The target is the XisI protein from the Terrabacteria group, with the sequence: MERINYSELIQKILKGHLANDLNDTEVQLICDPKEHHYLIINLGWKEAEYQRVYGCIIHIDIKDNKIWIQRDFTEVGIANELLAAGVPKQDIVLGFQAPYKRKFTEFAVG

The starting design is a 92-residue minibinder with the sequence: SEMIRRFRRRLLRVLVREERGEGEEEPSEELVEQTEELVKGLNEDEIQDAMSLLNAYEVTGDLEKLRPLAEDDPVLQRLYDIMMRAKEIGEQ

Folding the sequences together gives this model.
């Protein structure tokens, strides 16, 4: 049985989310594979350059051999993509969720 | 507002699947209106909490098990109710 390399899987998934608005804003992938922080940031200017856009769309960490979803504003759902790729539910933590609420899901609590 | 649009699109996709099945583009007007009312005025923290309920539902397929996530949160309670309504319509 092959072992899933979580760092490589996360980078592959996030690369699939690199989409730019052709007119207005940019999407950046930021990876630290040594400390295991993986982010997609949306930034730029909208409304004829009068409105600053800056925000994190996706933030994933690897911590204690588990994948922590710290932010997920994707349409598909990062947890769903991880499950489809074969990551067990118990290796996924919804990090944006308050700790006491995590026990009401089937994901790991930490 | 981009985050609200992403959440709205994701919620509608879940609702159409539950109400009508895969291949349809939008749920009924009733559910679209309830979705628009829900997303009106949400901030990023509220959207993040709402995403946790959607994520849990997509993993479990069992909305009743997720009721405790909604109990103390008016936004999550409204989301839960919309999802229950879509499920009820789809089972008719």
């Amino acid at each position: 049985m092959e072992r899933i390399n979580y760092s490589e899987l996360i980078q592959k998934i996030l690369k699939g989310h690199l989409a730019n608005d052709l007119n207005d804003t940019e999407v950046q992938l930021i990876c630290d594979p040594k400390e295991h922080h993986y982010l997609i940031i949306n930034l730029g200017w909208k409304e004829a350059e009068y409105q600053r856009v800056y925000g994190c769309i996706i933030h994933i960490d690897i911590k204690d051999n588990k994948i922590w979803i710290q932010r997920d504003f994707t349409e598909v759902g990062i947890a769903n993509e991880l499950l489809a790729a074969g990551v067990p539910k118990q290796d996924i933590v919804l990090g944006f969720q308050a700790p006491y609420k995590r026990k009401f899901t089937e994901f790991a609590v930490g | 507002s981009e985050m609200i649009r992403r959440f709205r699109r994701r919620l509608l996709r879940v609702l159409v699947r539950e109400e009508r099945g895969e291949g349809e583009e939008e749920p009924s007007e009733e559910l679209v209106e309830q979705t628009e009312e829900l997303v009106k005025g949400l901030n990023e923290d509220e959207i993040q909490d709402a995403m946790s309920l959607l994520n849990a539902y997509e993993v479990t397929g069992d909305l009743e098990k997720l009721r405790p996530l909604a109990e103390d949160d008016p936004v999550l309670q409204r989301l839960y109710d919309i999802m229950m309504r879509a499920k009820e319509i789809g089972e008719q």

The site on the target includes a strand and loop running from Arg71 to Gly77, the helical residues Ala79 and Asn80, and a stretch from Leu94 to Phe107 that mixes aromatic, polar and charged side chains. All structures and binding effects described here are model predictions, and experiments might show something different. Each variant is made from the current lead, the best design up to that point, and is compared with it.

Asp73Gln removes a negative charge from a binder loop. The starting design has no reliable placement on the target, so no contacts can be assigned to Asp73. The variant shows essentially unchanged predicted binding. It too lacks a well-defined pose, and the starting design remains the current lead.

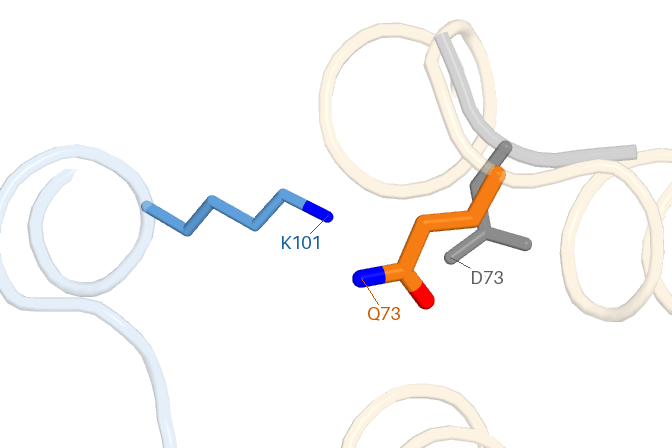
Asp73Gln is shown with target Lys101, with the old side chain in gray, the new one in orange and the target's residues in blue. Only one of the repeated predictions is pictured each time, with dashes for its possible hydrogen bonds; the discussion ignores those that don't recur across predictions.

Asn55Gln lengthens an amide side chain in binder helix 3 by one methylene, again at a position with no assignable contacts. The complex formed with this variant is predicted to be far tighter than with the current lead. The binder now takes a defined pose, in which Gln55 lies against target Ala79, Leu94 and Phe107 and hydrogen-bonds to target Asn80. The extra carbon probably lets the amide reach its partner while covering nonpolar surface. The change is carried forward.

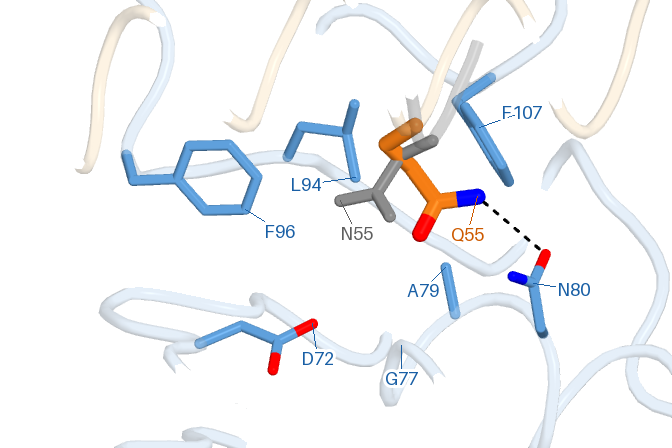
Asn55Gln is shown among target residues including Ala79, Asn80, Leu94 and Phe107.

Pro68Ile replaces a proline in binder helix 4 that rests against target Phe104. The predicted consequence is that binding worsens. Ile68 still meets the same ring, but binder Asp73 loses its salt bridge to target Lys101. Proline may set a local backbone shape that positions the following loop, and it is retained.

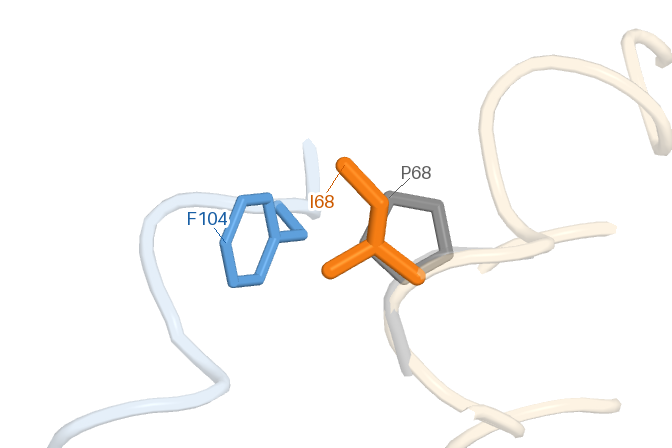
Pro68Ile is shown beside target Phe104.

Leu69Lys puts a charge in binder helix 4, where the leucine lies against target Lys101 and Phe104. This variant gives a large loss of predicted affinity and can no longer be placed reliably on the target. A lysine is probably ill suited to a nonpolar contact that lies beside another positive charge.

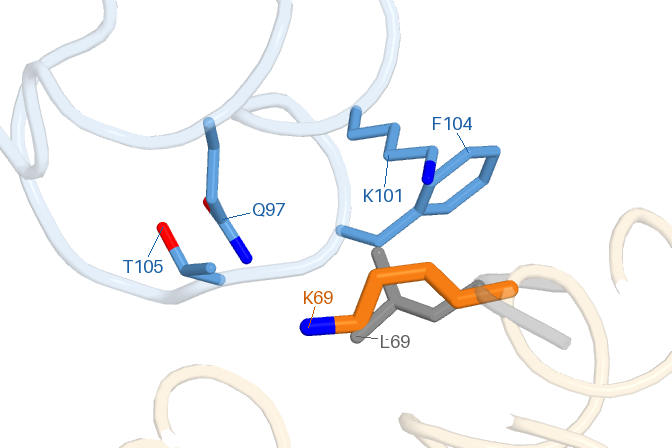
Leu69Lys is shown with target Gln97, Lys101, Phe104 and Thr105.

Asp45His alters a residue of binder helix 3 that only grazes target Arg71. Carrying this change, the modelled complex appears less stable than that of the current lead. His45 has no persistent target contact, while binder Met3 parts from target Ile57 and binder Gln48 from target Arg71. The aspartate may attract the arginine electrostatically even without close packing.

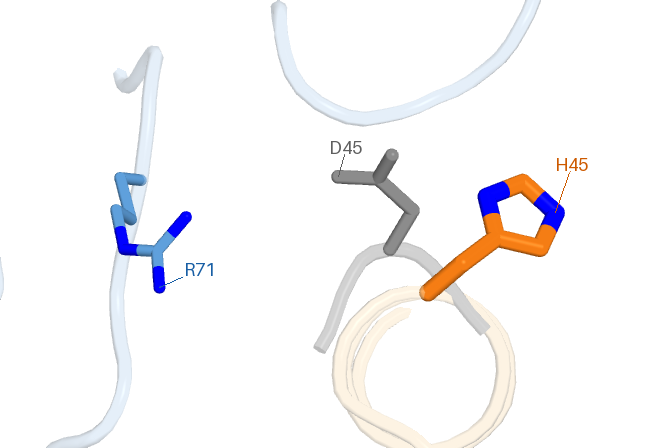
Asp45His is shown with target Arg71.

Arg9Tyr replaces an arginine in binder helix 1 that lies along target Glu75 and forms a salt bridge with it. For this variant, predicted affinity falls relative to the current lead. Tyr9 still touches the glutamate, but the salt bridge is gone and binder Arg10 loses its own contact there. Surface contact alone seems not to replace charge pairing.

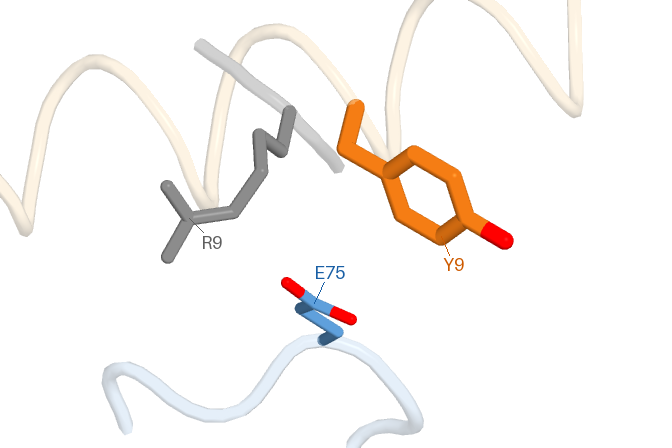
Arg9Tyr is shown beside target Glu75.

Gln48Met and Leu69Tyr are made together. Gln48, in binder helix 3, contacts target Arg71, Asp72, Phe73 and Phe96 and hydrogen-bonds to the backbone of that aspartate, while Leu69 sits against target Lys101 and Phe104. The variant shows much poorer predicted binding. Met48 loses the hydrogen bond and the arginine contact, whereas Tyr69 keeps the leucine's partners and adds a hydrogen bond to target Gln97. Elsewhere, binder Asp49 loses its salt bridge to target Lys101, and binder Gln55 leaves target Phe107. The missing amide, the bulkier ring or both could be responsible.

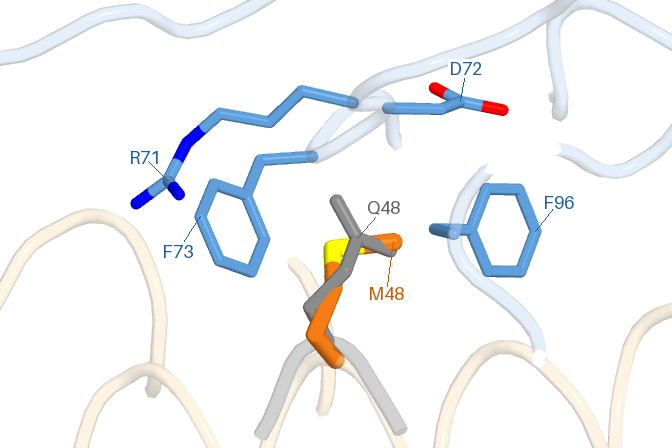
Gln48Met is shown with target Arg71, Asp72, Phe73 and Phe96.

Met3Glu introduces an acid into binder helix 1, where the methionine covers target Gly55, Ile57 and Phe73. The resulting complex is predicted to be about as tight as with the current lead. Glu3 keeps only the phenylalanine contact. Binder Arg6 loses its packing against that ring, while binder Arg13 settles against target Glu75. The methionine's wider contacts appear dispensable or compensated, but the change is not carried forward.

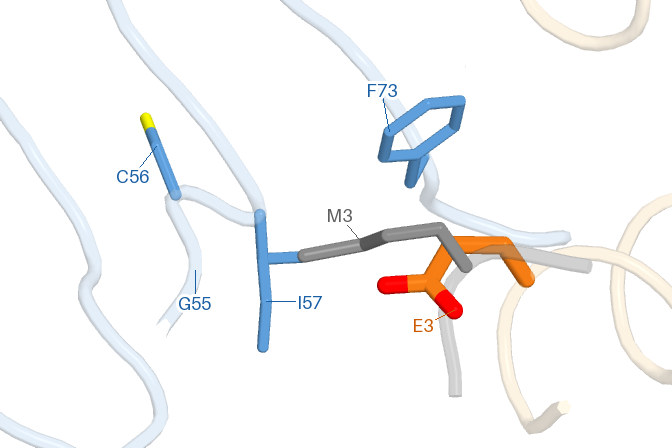
Met3Glu is shown with target Gly55, Cys56, Ile57 and Phe73.

Arg6Phe places an aromatic ring in binder helix 1, where the arginine lies against target Ile57 and Phe73. The computed effect is that binding worsens. Phe6 only brushes target Phe73 and Glu75, and the contacts of binder Met3 with target Ile57 and binder Gln48 with target Arg71 disappear. Although the arginine's partners are hydrophobic, a rigid ring may follow this surface less well than a flexible chain, and it also removes a positive charge near the glutamate.

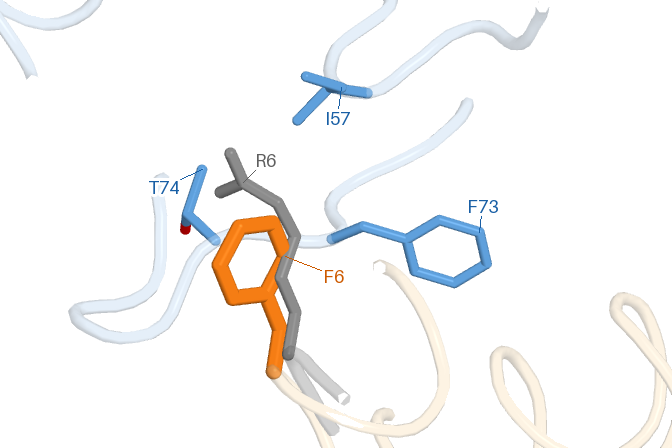
Arg6Phe is shown with target Ile57, Phe73 and Thr74.

Glu18Ile and Asp49Gln remove two acids from the binder. Glu18 in helix 1 has no persistent target contact, and Asp49 in helix 3 forms a salt bridge with target Lys101. The pair gives a gain in predicted affinity. Ile18 stays out of the interface, Gln49 hydrogen-bonds to the backbone of target Phe96, and binder Leu69 gains a backbone hydrogen bond to target Lys101. These bonds may outweigh the lost salt bridge and some lost packing by binder Met3, Arg6 and Gln48, although neither change is tested alone. Both enter the current lead.

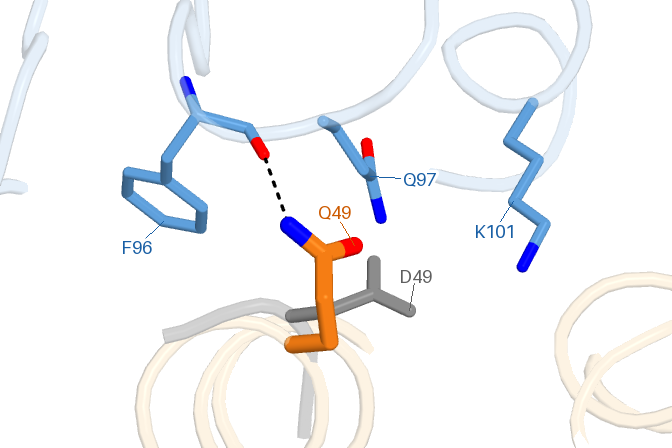
Asp49Gln is shown with target Phe96, Gln97 and Lys101.

Glu2His and Asp72Met alter binder helix 1 and a binder loop, respectively. Glu2 has no lasting target partner, and binder Asp72 hydrogen-bonds to target Tyr100. Carrying both changes, the modelled complex appears about as stable as that of the current lead. His2 grazes target Asn42, and Met72 lies across target Tyr100, Lys101 and Phe104. Binder Met3 and Arg6 regain packing, but Glu44 and Ser52 lose some and Gln49 loses its hydrogen bond. Gains and losses plausibly cancel, and neither change is kept.

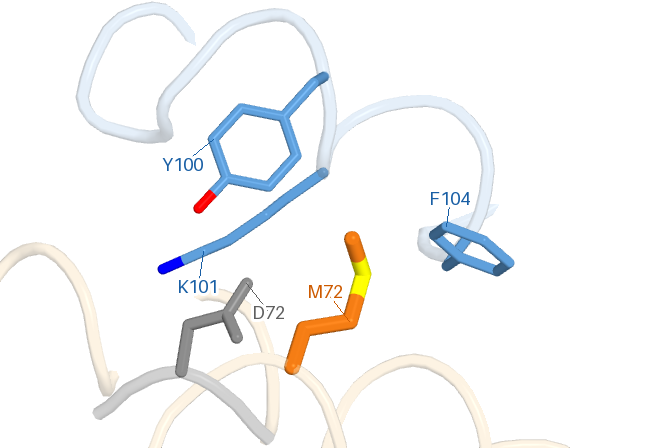
The binder change Asp72Met is shown with target Tyr100, Lys101 and Phe104.

Met3Leu and Arg6Glu both fall in binder helix 1, where Met3 rests on target Phe73 and Arg6 now lightly touches target Ile57, Phe73 and Glu75. For this variant, predicted affinity falls steeply. Leu3 preserves the phenylalanine contact. Glu6 hydrogen-bonds to the backbone of target Glu75 but brings the two negative charges close together, and binder Ser52 parts from target Gln97. Repulsion is a likely cause, though a contribution from Leu3 cannot be excluded.

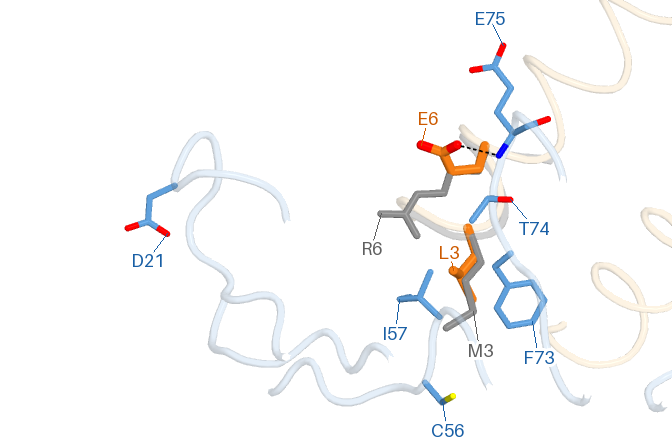
Arg6Glu and Met3Leu are shown with target residues including Ile57, Phe73 and Glu75.

Ser52Arg and Ala56Leu enlarge two small residues on one face of binder helix 3. Ser52 sits against target Phe96 and Gln97, and Ala56 just reaches target Thr105. The variant shows much poorer predicted binding. No reliable pose remains, so new contacts cannot be described. The helix probably lies too close to the target to accommodate one or both of the larger side chains.

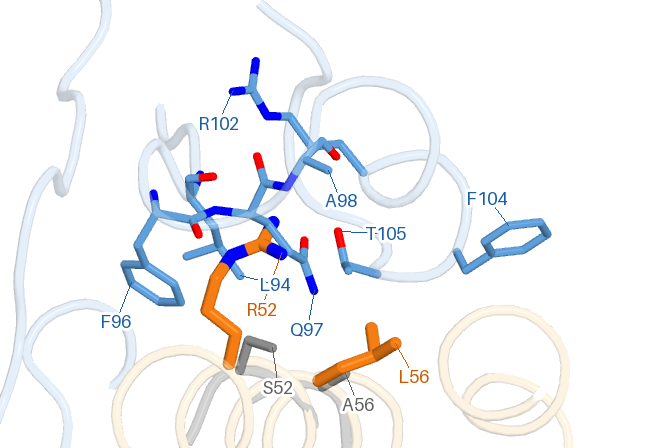
Ser52Arg and Ala56Leu are shown with the variant laid onto the earlier design's pose, near target residues including Phe96, Gln97 and Thr105.

Leu69Ala shortens the binder leucine that now contacts target Lys101, Phe104 and Thr105 and makes a backbone hydrogen bond to the lysine. The complex is predicted to be far looser than with the current lead. Ala69 keeps the hydrogen bond but packs only against target Phe104, and binder Gln55 loses contact with target Leu94. Together with the lysine and tyrosine variants, this suggests that the position needs a nonpolar side chain of about leucine's size.

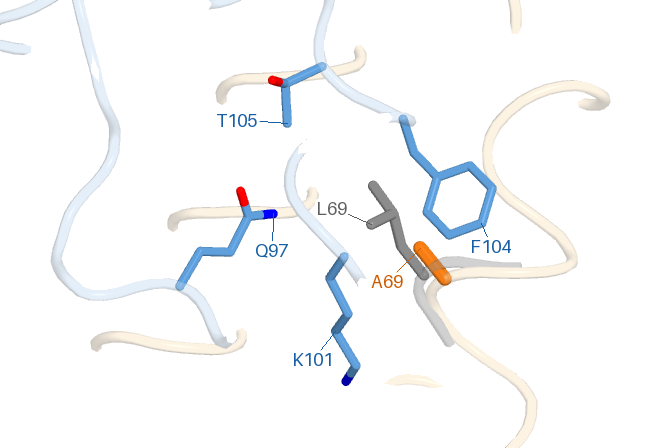
Leu69Ala is shown with target Gln97, Lys101, Phe104 and Thr105.

Glu58Gly removes a side chain of binder helix 3 that hydrogen-bonds to target Asn80. The predicted result is weaker binding. Gly58 has no persistent target contact, and binder Arg9 and Arg13 lose interactions with target Glu75. Binder Asp45 gains a salt bridge to target Arg71, but binder Arg5 approaches the like charge of target Lys46. Losing the hydrogen bond, perhaps along with some helix rigidity, may let the binder shift.

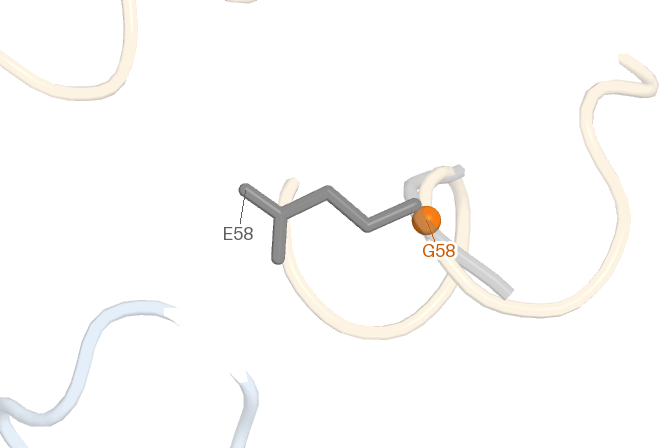
Glu58Gly is shown with the old binder laid onto the new pose and no target residue near enough to be drawn.

Glu2Ala and Arg10Gly trim two residues of binder helix 1. Glu2 has no regular target contact, whereas Arg10 lies against target Glu75. The pair gives a large loss of predicted affinity. Ala2 only skims target Asn42 and Gly10 target Glu75. Binder Arg9 and Arg13 also lose interactions with that glutamate, although helix 3 gains some contacts. Glycine may weaken both the helix and its arginine cluster, but the effects of the two changes are not separated.

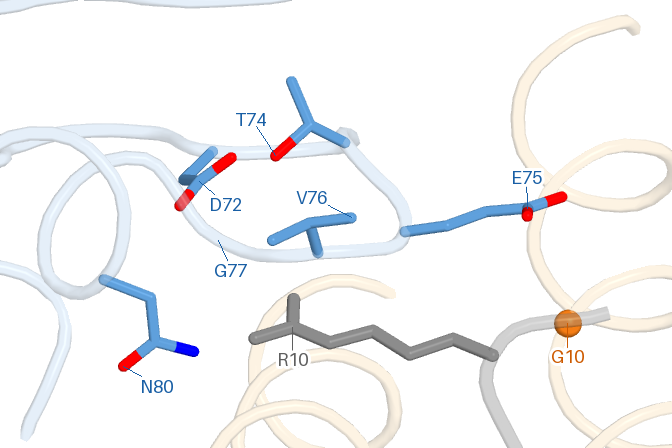
Arg10Gly is shown with target residues including Thr74, Glu75 and Val76.

Ser52Gly removes the small side chain of binder helix 3 that meets target Phe96 and Gln97. Carrying this change, the modelled complex appears more stable than that of the current lead. Gly52 touches those residues only lightly, but binder Gln48 gains packing against target Arg71 and Asp72, and binder Ala56 against target Thr105. Less bulk probably lets the helix settle closer, consistent with the result for the larger Arg52 and Leu56 pair. The change is kept.

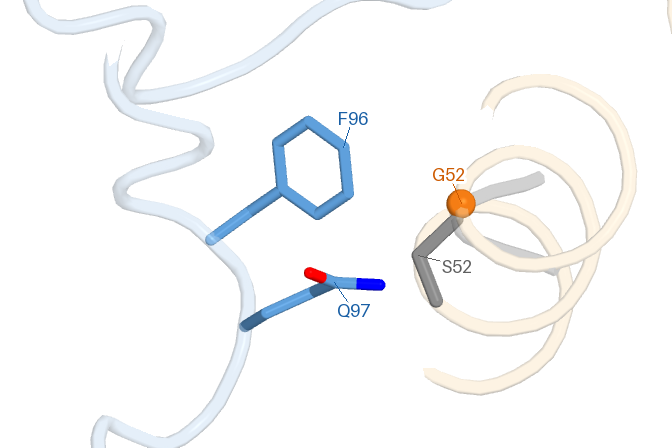
Ser52Gly is shown with target Phe96 and Gln97.

The best design overall carries Glu18Ile, Asp49Gln, Ser52Gly and Asn55Gln. It has a confidently modelled interface and is predicted to bind far better than the starting design. Its sequence is: SEMIRRFRRRLLRVLVRIERGEGEEEPSEELVEQTEELVKGLNEDEIQQAMGLLQAYEVTGDLEKLRPLAEDDPVLQRLYDIMMRAKEIGEQ

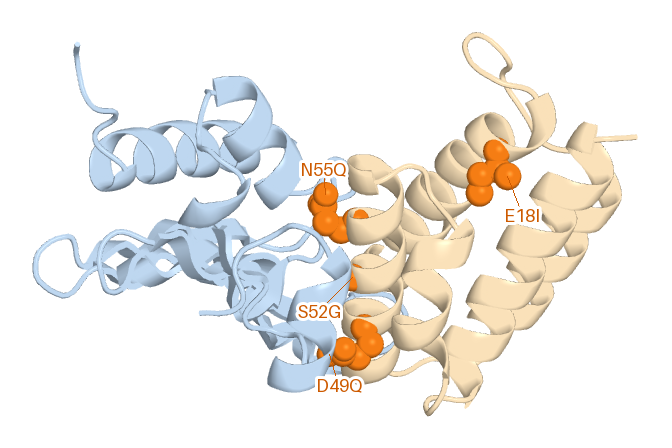
The whole final complex is shown with the target in pale blue, the binder in pale orange and the side chains that differ from the start as orange spheres.

For this target, the predictions favor a closely seated helix 3 bearing long polar side chains that supply hydrogen bonds. Binder Gln55, the change with the largest predicted benefit, joins Glu58 in bonding to target Asn80. Binder Gln48 and Gln49 reach the target backbone at Asp72 and Phe96, although each is varied only in a pair. Position 52, in the middle of this face, does best with glycine among the residues tried. In binder helix 4, the predictions favor Pro68 and a leucine-sized nonpolar residue at 69 against target Phe104. In helix 1, they favor arginines at 6, 9, 10 and 13 around target Glu75, with position 3 more tolerant. They also prefer aspartate to histidine at binder position 45, near target Arg71.

The predictions disfavor added bulk at binder positions 52 and 56 together, a charged or truncated residue at 69, aromatic or acidic replacements in the arginine cluster, and glycine where a side chain holds a polar partner, as at 58 and probably 10.